Reading an antibody interface on a rubrerythrin domain

The antibody covers a patch of a rubrerythrin diiron-binding domain-containing protein from Eubacteriales. The patch runs from a helix with exposed charged side chains into a polar loop, and includes a proline from another helix. The binder is an Fv, the paired variable domains of a heavy and a light chain.

Target sequence: METSVPQKLEVYINAELEKAALYRELAKIAPSETARKILLEFANDGQFHLDEFKRIYRSMTGNSYNPEVQPVYLTKPYQDILGKLVLDESGDFRKYEEQYLDTSQNSPLKNAYYRAKTDSNVHALRLLYLLSE

Starting design: VH: EVQLVQSGAEVKKPGASVKVSCKASGYTFTSDIIYWVRQAPGQGLEWIGEIDPKLDAANFNEKFKSRATLTVDTSTSTAYLELSSLRSEDTAVYYCARNDTWDYWGQGTLVTVSS VL: DIQMTQSPSSLSASVGDRVTITCKASQNVNKDLAWFQQKPGKAPKGLIRSASTLHSGVPSRFSGSGSGTDFTLTISSLQPEDFATYYCQQYYSVPLTFGQGTKVEIK

Heavy-chain residues carry the prefix H:, light-chain residues carry L:, and target residues have none. Numbering is sequential along each chain and follows no antibody scheme. All structures here, and all gains, losses and ties, are computed rather than measured.

At the start, the heavy chain faces the helix. In CDR-H1, the backbones of H:T30 and H:S31 hydrogen-bond to R55. In CDR-H2, salt bridges join H:E50 to R58, H:D52 to R55 and H:K54 to E52, while H:L55 rests against R55, I56 and P108. The light chain follows the loop: CDR-L3 hydrogen-bonds along G62, N63 and S64, and CDR-L1 reaches N66 through L:D32 and E68 through L:K31.

Trial 1 is H:S31P + L:D32T. The serine's backbone bonds to R55, and the aspartate lies against N66 and hydrogen-bonds to it. When the pair is introduced into the starting design, predicted binding declines. The variant cannot be placed confidently on the target, so its contacts are unknown. Proline restricts the backbone and threonine lacks aspartate's charge, so either could disturb an existing bond. The starting design stays.

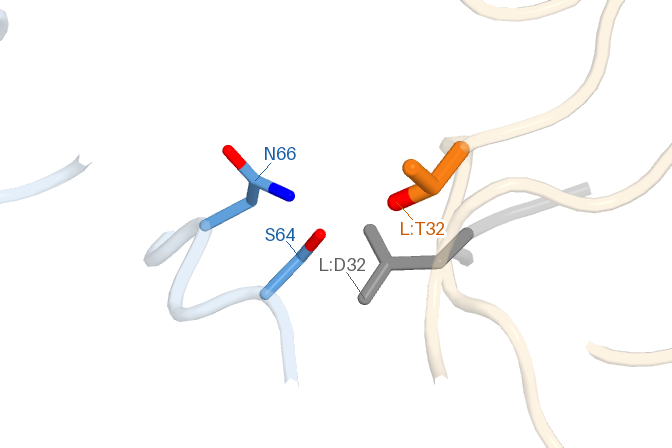
L:D32T near target S64 and N66, with the old side chain in gray, the new one in orange and the target's residues in blue. These views use one predicted model apiece and draw its polar contacts as dashes; the description keeps to bonds found in a majority of the models.

Trial 2 is H:D100Y + L:L96F. H:D100, in CDR-H3, has no steady contact with the target, and L:L96, in CDR-L3, only grazes R58. Against the starting design, this variant loses on predicted affinity. No reliable binding geometry emerges. Two added aromatic rings may crowd the space near R58, though their effects cannot be separated.

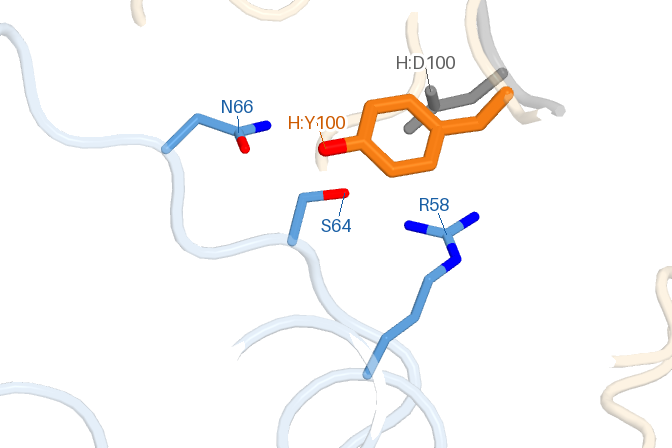
H:D100Y laid onto the earlier design's pose, with target R58, S64 and N66.

Trial 3, H:N59Y + H:D100S, changes a CDR-H2 asparagine that brushes R58 and G62, along with the same CDR-H3 aspartate. With these substitutions, modelled binding weakens, and the pose is again uncertain. Tyrosine may be too bulky at H:59. Alternatively, since both variants lacking H:D100 fare worse, that aspartate may help indirectly.

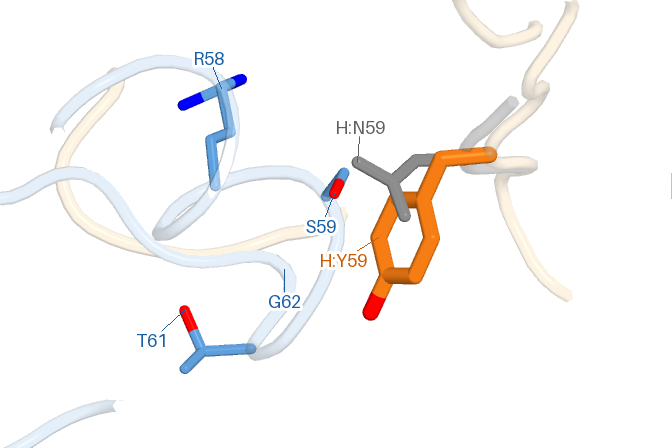
H:N59Y laid onto the earlier design's pose, with target R58, S59, T61 and G62.

Trial 4 is H:D32H + H:I33P, in CDR-H1. The aspartate has slight contact with R55, and the isoleucine with R58. When both enter the starting design, predicted binding improves. The histidine still only grazes R55 and the proline has no steady partner, so the contacts do not explain the gain. Proline might stiffen the loop that presents H:T30 and H:S31, but neither substitution is tested alone. The pair is kept, and this becomes the best design so far.

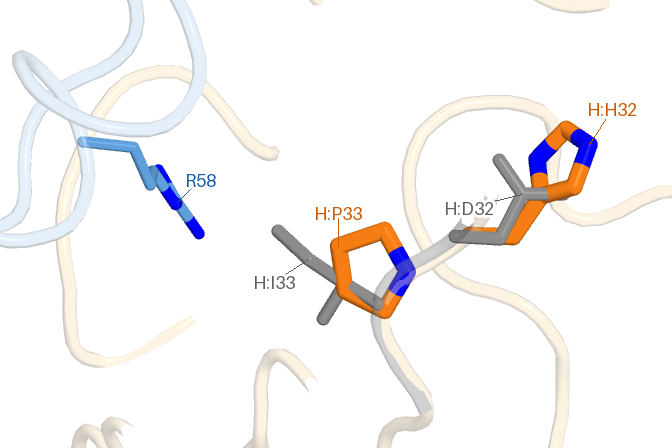
H:D32H + H:I33P, with target R58.

Trial 5 is H:D52E + H:N99W. H:D52 forms a salt bridge with R55, while H:N99, in CDR-H3, has no stable target contact. Against the best design so far, the variant loses heavily on predicted affinity, and no trustworthy pose is found. Glutamate keeps the charge but reaches one carbon farther, which may spoil a closely fitted bridge. The large tryptophan could equally disrupt the neighbouring loops.

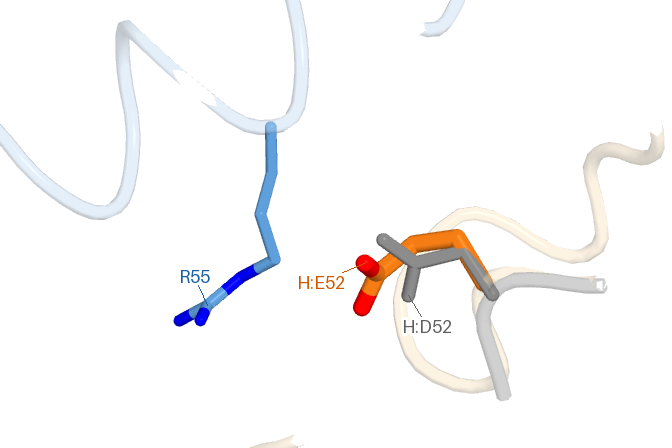
H:D52E, with target R55.

Trial 6 is L:D32S + L:Y91V. The aspartate bonds to N66, and the tyrosine's backbone bonds to R58 and S64. With this pair, modelled binding weakens sharply, leaving the antibody's placement unresolved. Serine may be too short to reach N66. Valine, which branches close to the backbone, could also shift the stretch of CDR-L3 that meets the target.

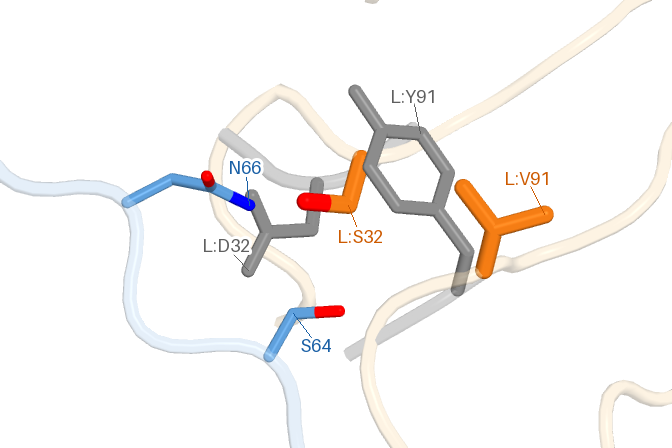
L:Y91V + L:D32S, with target S64 and N66.

Trial 7 is H:T30I + L:L96Y. The threonine bonds to R55 through its backbone, and the leucine lightly touches R58. When these are introduced into the best design so far, predicted binding declines steeply, with no dependable pose to inspect. As in trial 2, a ring at L:96 accompanies a loss. That suggests a poor fit beside R58, although removing the threonine's hydroxyl may contribute.

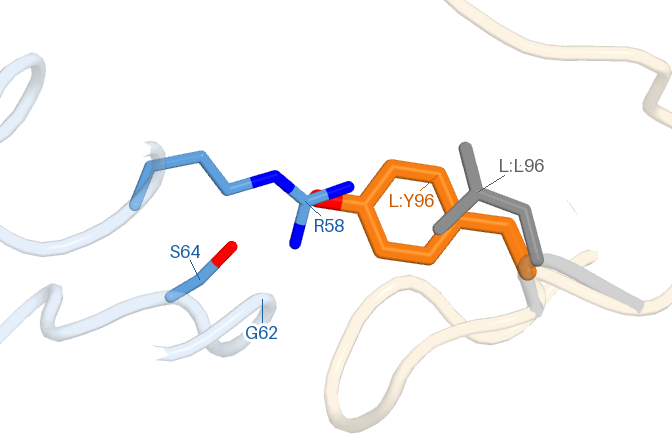
L:L96Y laid onto the earlier design's pose, with target R58, G62 and S64.

Trial 8 is L:Y92F + L:S93F. L:Y92 makes a backbone-to-backbone hydrogen bond with S64. L:S93, bonded to N63 at the start, now only skims G62 and N63. Against the best design so far, the variant loses by a wide margin on predicted affinity. Its new contacts cannot be read with confidence. The larger chemical change is at L:93, where a nonpolar ring plausibly suits the polar target loop less well than serine, but the two effects remain entangled.

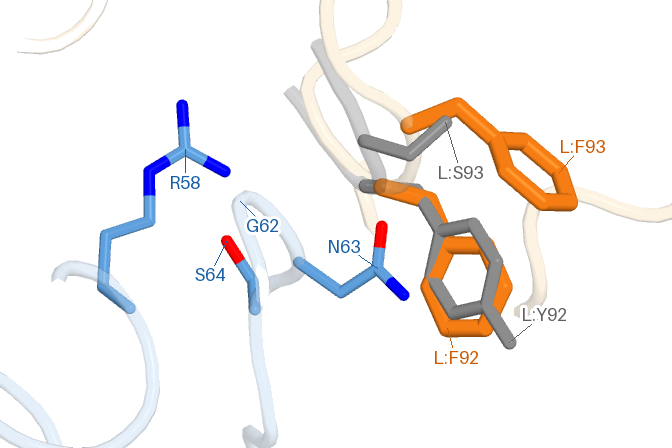
L:Y92F + L:S93F laid onto the earlier design's pose, with target R58, G62, N63 and S64.

Trial 9, L:Y91R + L:Y92W, replaces both tyrosines whose backbones bond to S64, the first of which also bonds to R58. With these substitutions, computed binding weakens greatly, and the complex has no well-defined arrangement. Arginine would bring a positive charge near R58, and tryptophan adds bulk where the two backbones must approach closely. Either could be responsible.

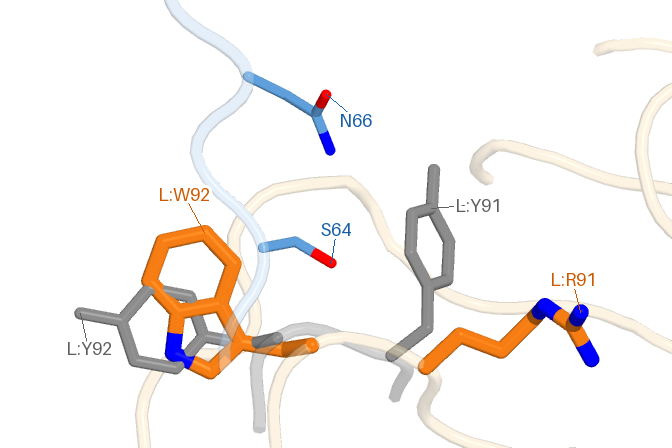
L:Y92W + L:Y91R, with target S64 and N66.

Trial 10 is L:V94I alone. The valine sits against G62, and their backbones share a hydrogen bond. When isoleucine is introduced into the best design so far, predicted binding holds steady. Both contacts persist, so the extra carbon appears to fit without finding anything useful to touch. Valine is retained.

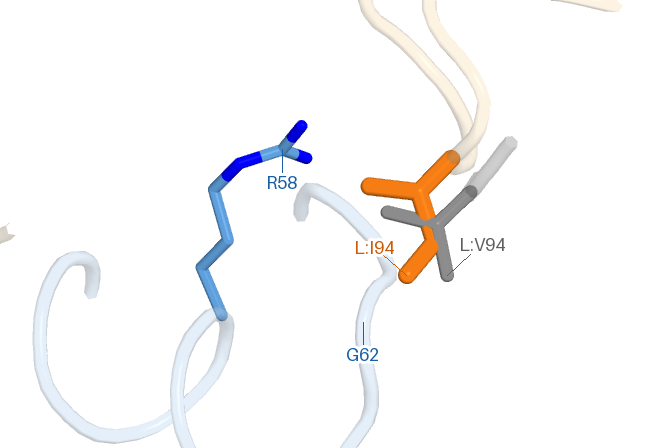
L:V94I, with target R58 and G62.

Trial 11 is H:N59Q, at an asparagine in glancing contact with R58, S59 and G62. Against the best design so far, the variant roughly ties on predicted affinity. The longer glutamine does hydrogen-bond to the backbone of R58. A new bond need not be a net gain, perhaps because the side chain gives up water and flexibility to form it. Asparagine stays.

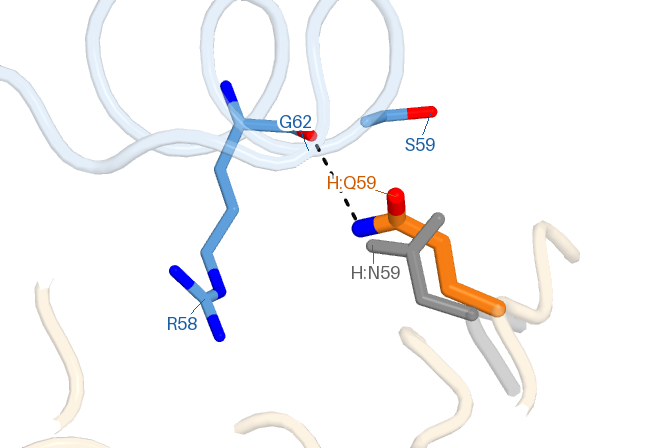
H:N59Q, with target R58, S59 and G62.

Trial 12 is L:D32N + L:V94L, changing the residues that hold N66 and G62. With this pair, modelled binding weakens severely, and no convincing pose remains. Leucine branches differently from valine and isoleucine, and may sit badly against G62. However, threonine, serine and asparagine at L:32 have now all appeared in weaker variants. This hints that the aspartate matters, though each came with a second substitution.

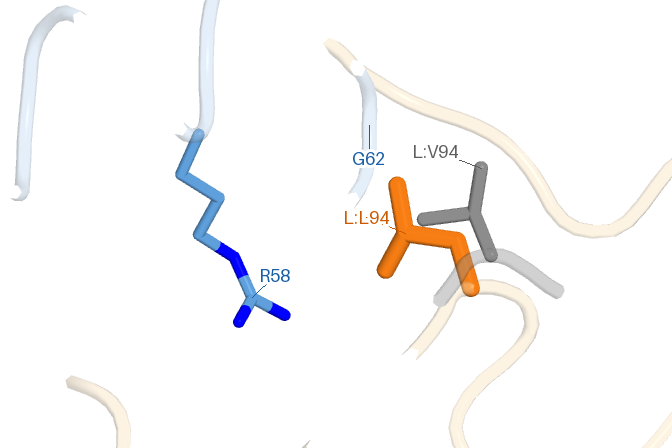
L:V94L, with target R58 and G62.

Trial 13 is L:Y92K, where the tyrosine's contact is its backbone bond with S64. When lysine is introduced into the best design so far, predicted binding improves. The same bond remains and no new contact appears, so the cause is not evident. The backbone seems to do the direct work here, and a flexible, charged side chain may suit the polar surroundings better than a ring. L:Y92K is carried forward.

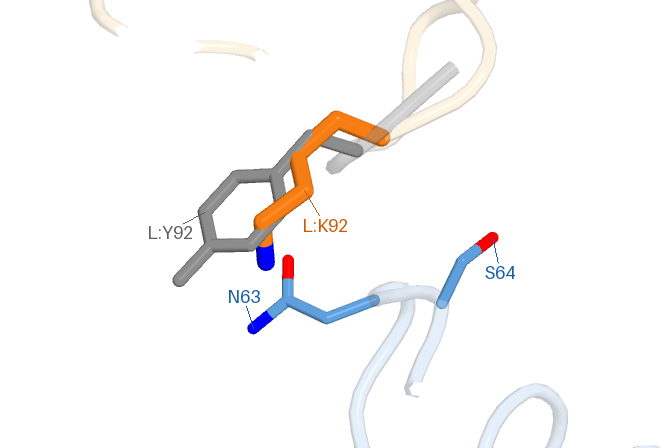
L:Y92K, with target N63 and S64.

Trial 14 is H:D56L + L:L96D. The CDR-H2 aspartate has no lasting target contact, and the leucine only grazes R58. Against the best design so far, this variant wins on predicted affinity. H:L56 also stays clear of the target, while L:D96 forms a salt bridge with R58. That bridge is the likeliest explanation, since a small acid complements arginine's charge as leucine and the aromatic rings cannot. A contribution from H:D56L is not excluded, and both are kept.

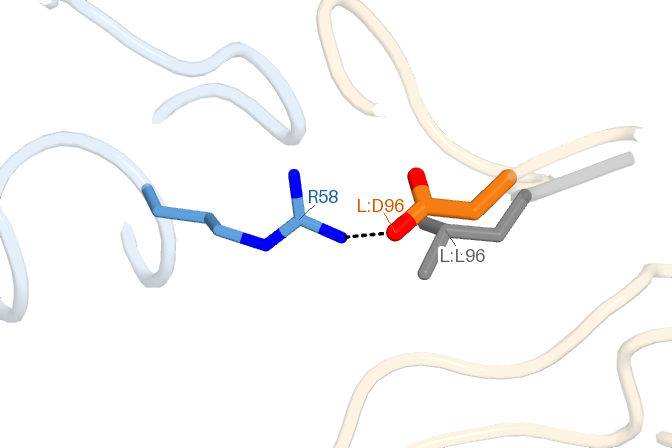
L:L96D, with target R58.

Trial 15 is H:W102D + L:Y91Q. The CDR-H3 tryptophan has no steady hold on the target, and the tyrosine's backbone bonds to R58 and S64. With this pair, predicted binding improves. H:D102 makes no steady contact either, and L:Q91 keeps the bond to S64 but not the one to R58, so direct contacts do not account for the gain. Glutamine, unbranched near the backbone and uncharged, may fit where valine and arginine possibly did not, or the added acid may favor the arginine-bearing patch from a distance. Both are kept.

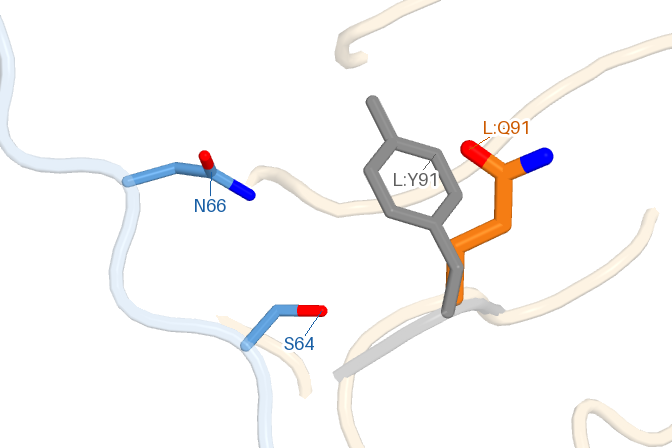
L:Y91Q, with target S64 and N66.

This last variant is the best overall, with a confidently modelled interface and far better predicted binding than the start. It carries H:D32H + H:I33P + H:D56L + H:W102D + L:Y91Q + L:Y92K + L:L96D. In its model, H:P33 has come to rest against R55.

Final design: VH: EVQLVQSGAEVKKPGASVKVSCKASGYTFTSHPIYWVRQAPGQGLEWIGEIDPKLLAANFNEKFKSRATLTVDTSTSTAYLELSSLRSEDTAVYYCARNDTDDYWGQGTLVTVSS VL: DIQMTQSPSSLSASVGDRVTITCKASQNVNKDLAWFQQKPGKAPKGLIRSASTLHSGVPSRFSGSGSGTDFTLTISSLQPEDFATYYCQQQKSVPDTFGQGTKVEIK

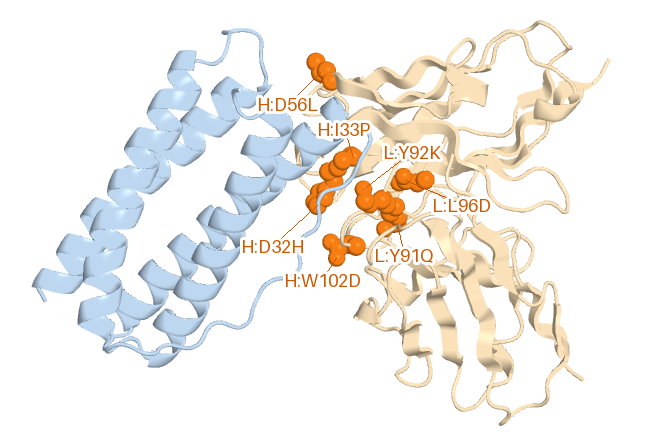
The whole final complex, with the target in pale blue, the binder in pale orange and the side chains that differ from the start as orange spheres.

For this target, the predictions favor a binder that meets the helix with complementary charges. R55 pairs with the short acid H:D52 and the backbones of H:T30 and H:S31, R58 with H:E50 and L:D96, and E52 with H:K54. The nonpolar H:L55 covers R55, I56 and P108.

Along the loop, the predictions favor keeping CDR-L3 backbone bonds to G62 and S64, with glutamine at L:91, lysine at L:92, a small polar serine at L:93 for N63, and valine or isoleucine at L:94. Beyond these, L:D32 holds N66 and L:K31 pairs with E68.

The predictions discourage adding aromatic bulk at L:92, L:93, L:96, H:59, H:99 or H:100, and replacing H:D52 or L:D32 even with close chemical relatives. Those cautions all come from paired substitutions, so they are less certain for any single position.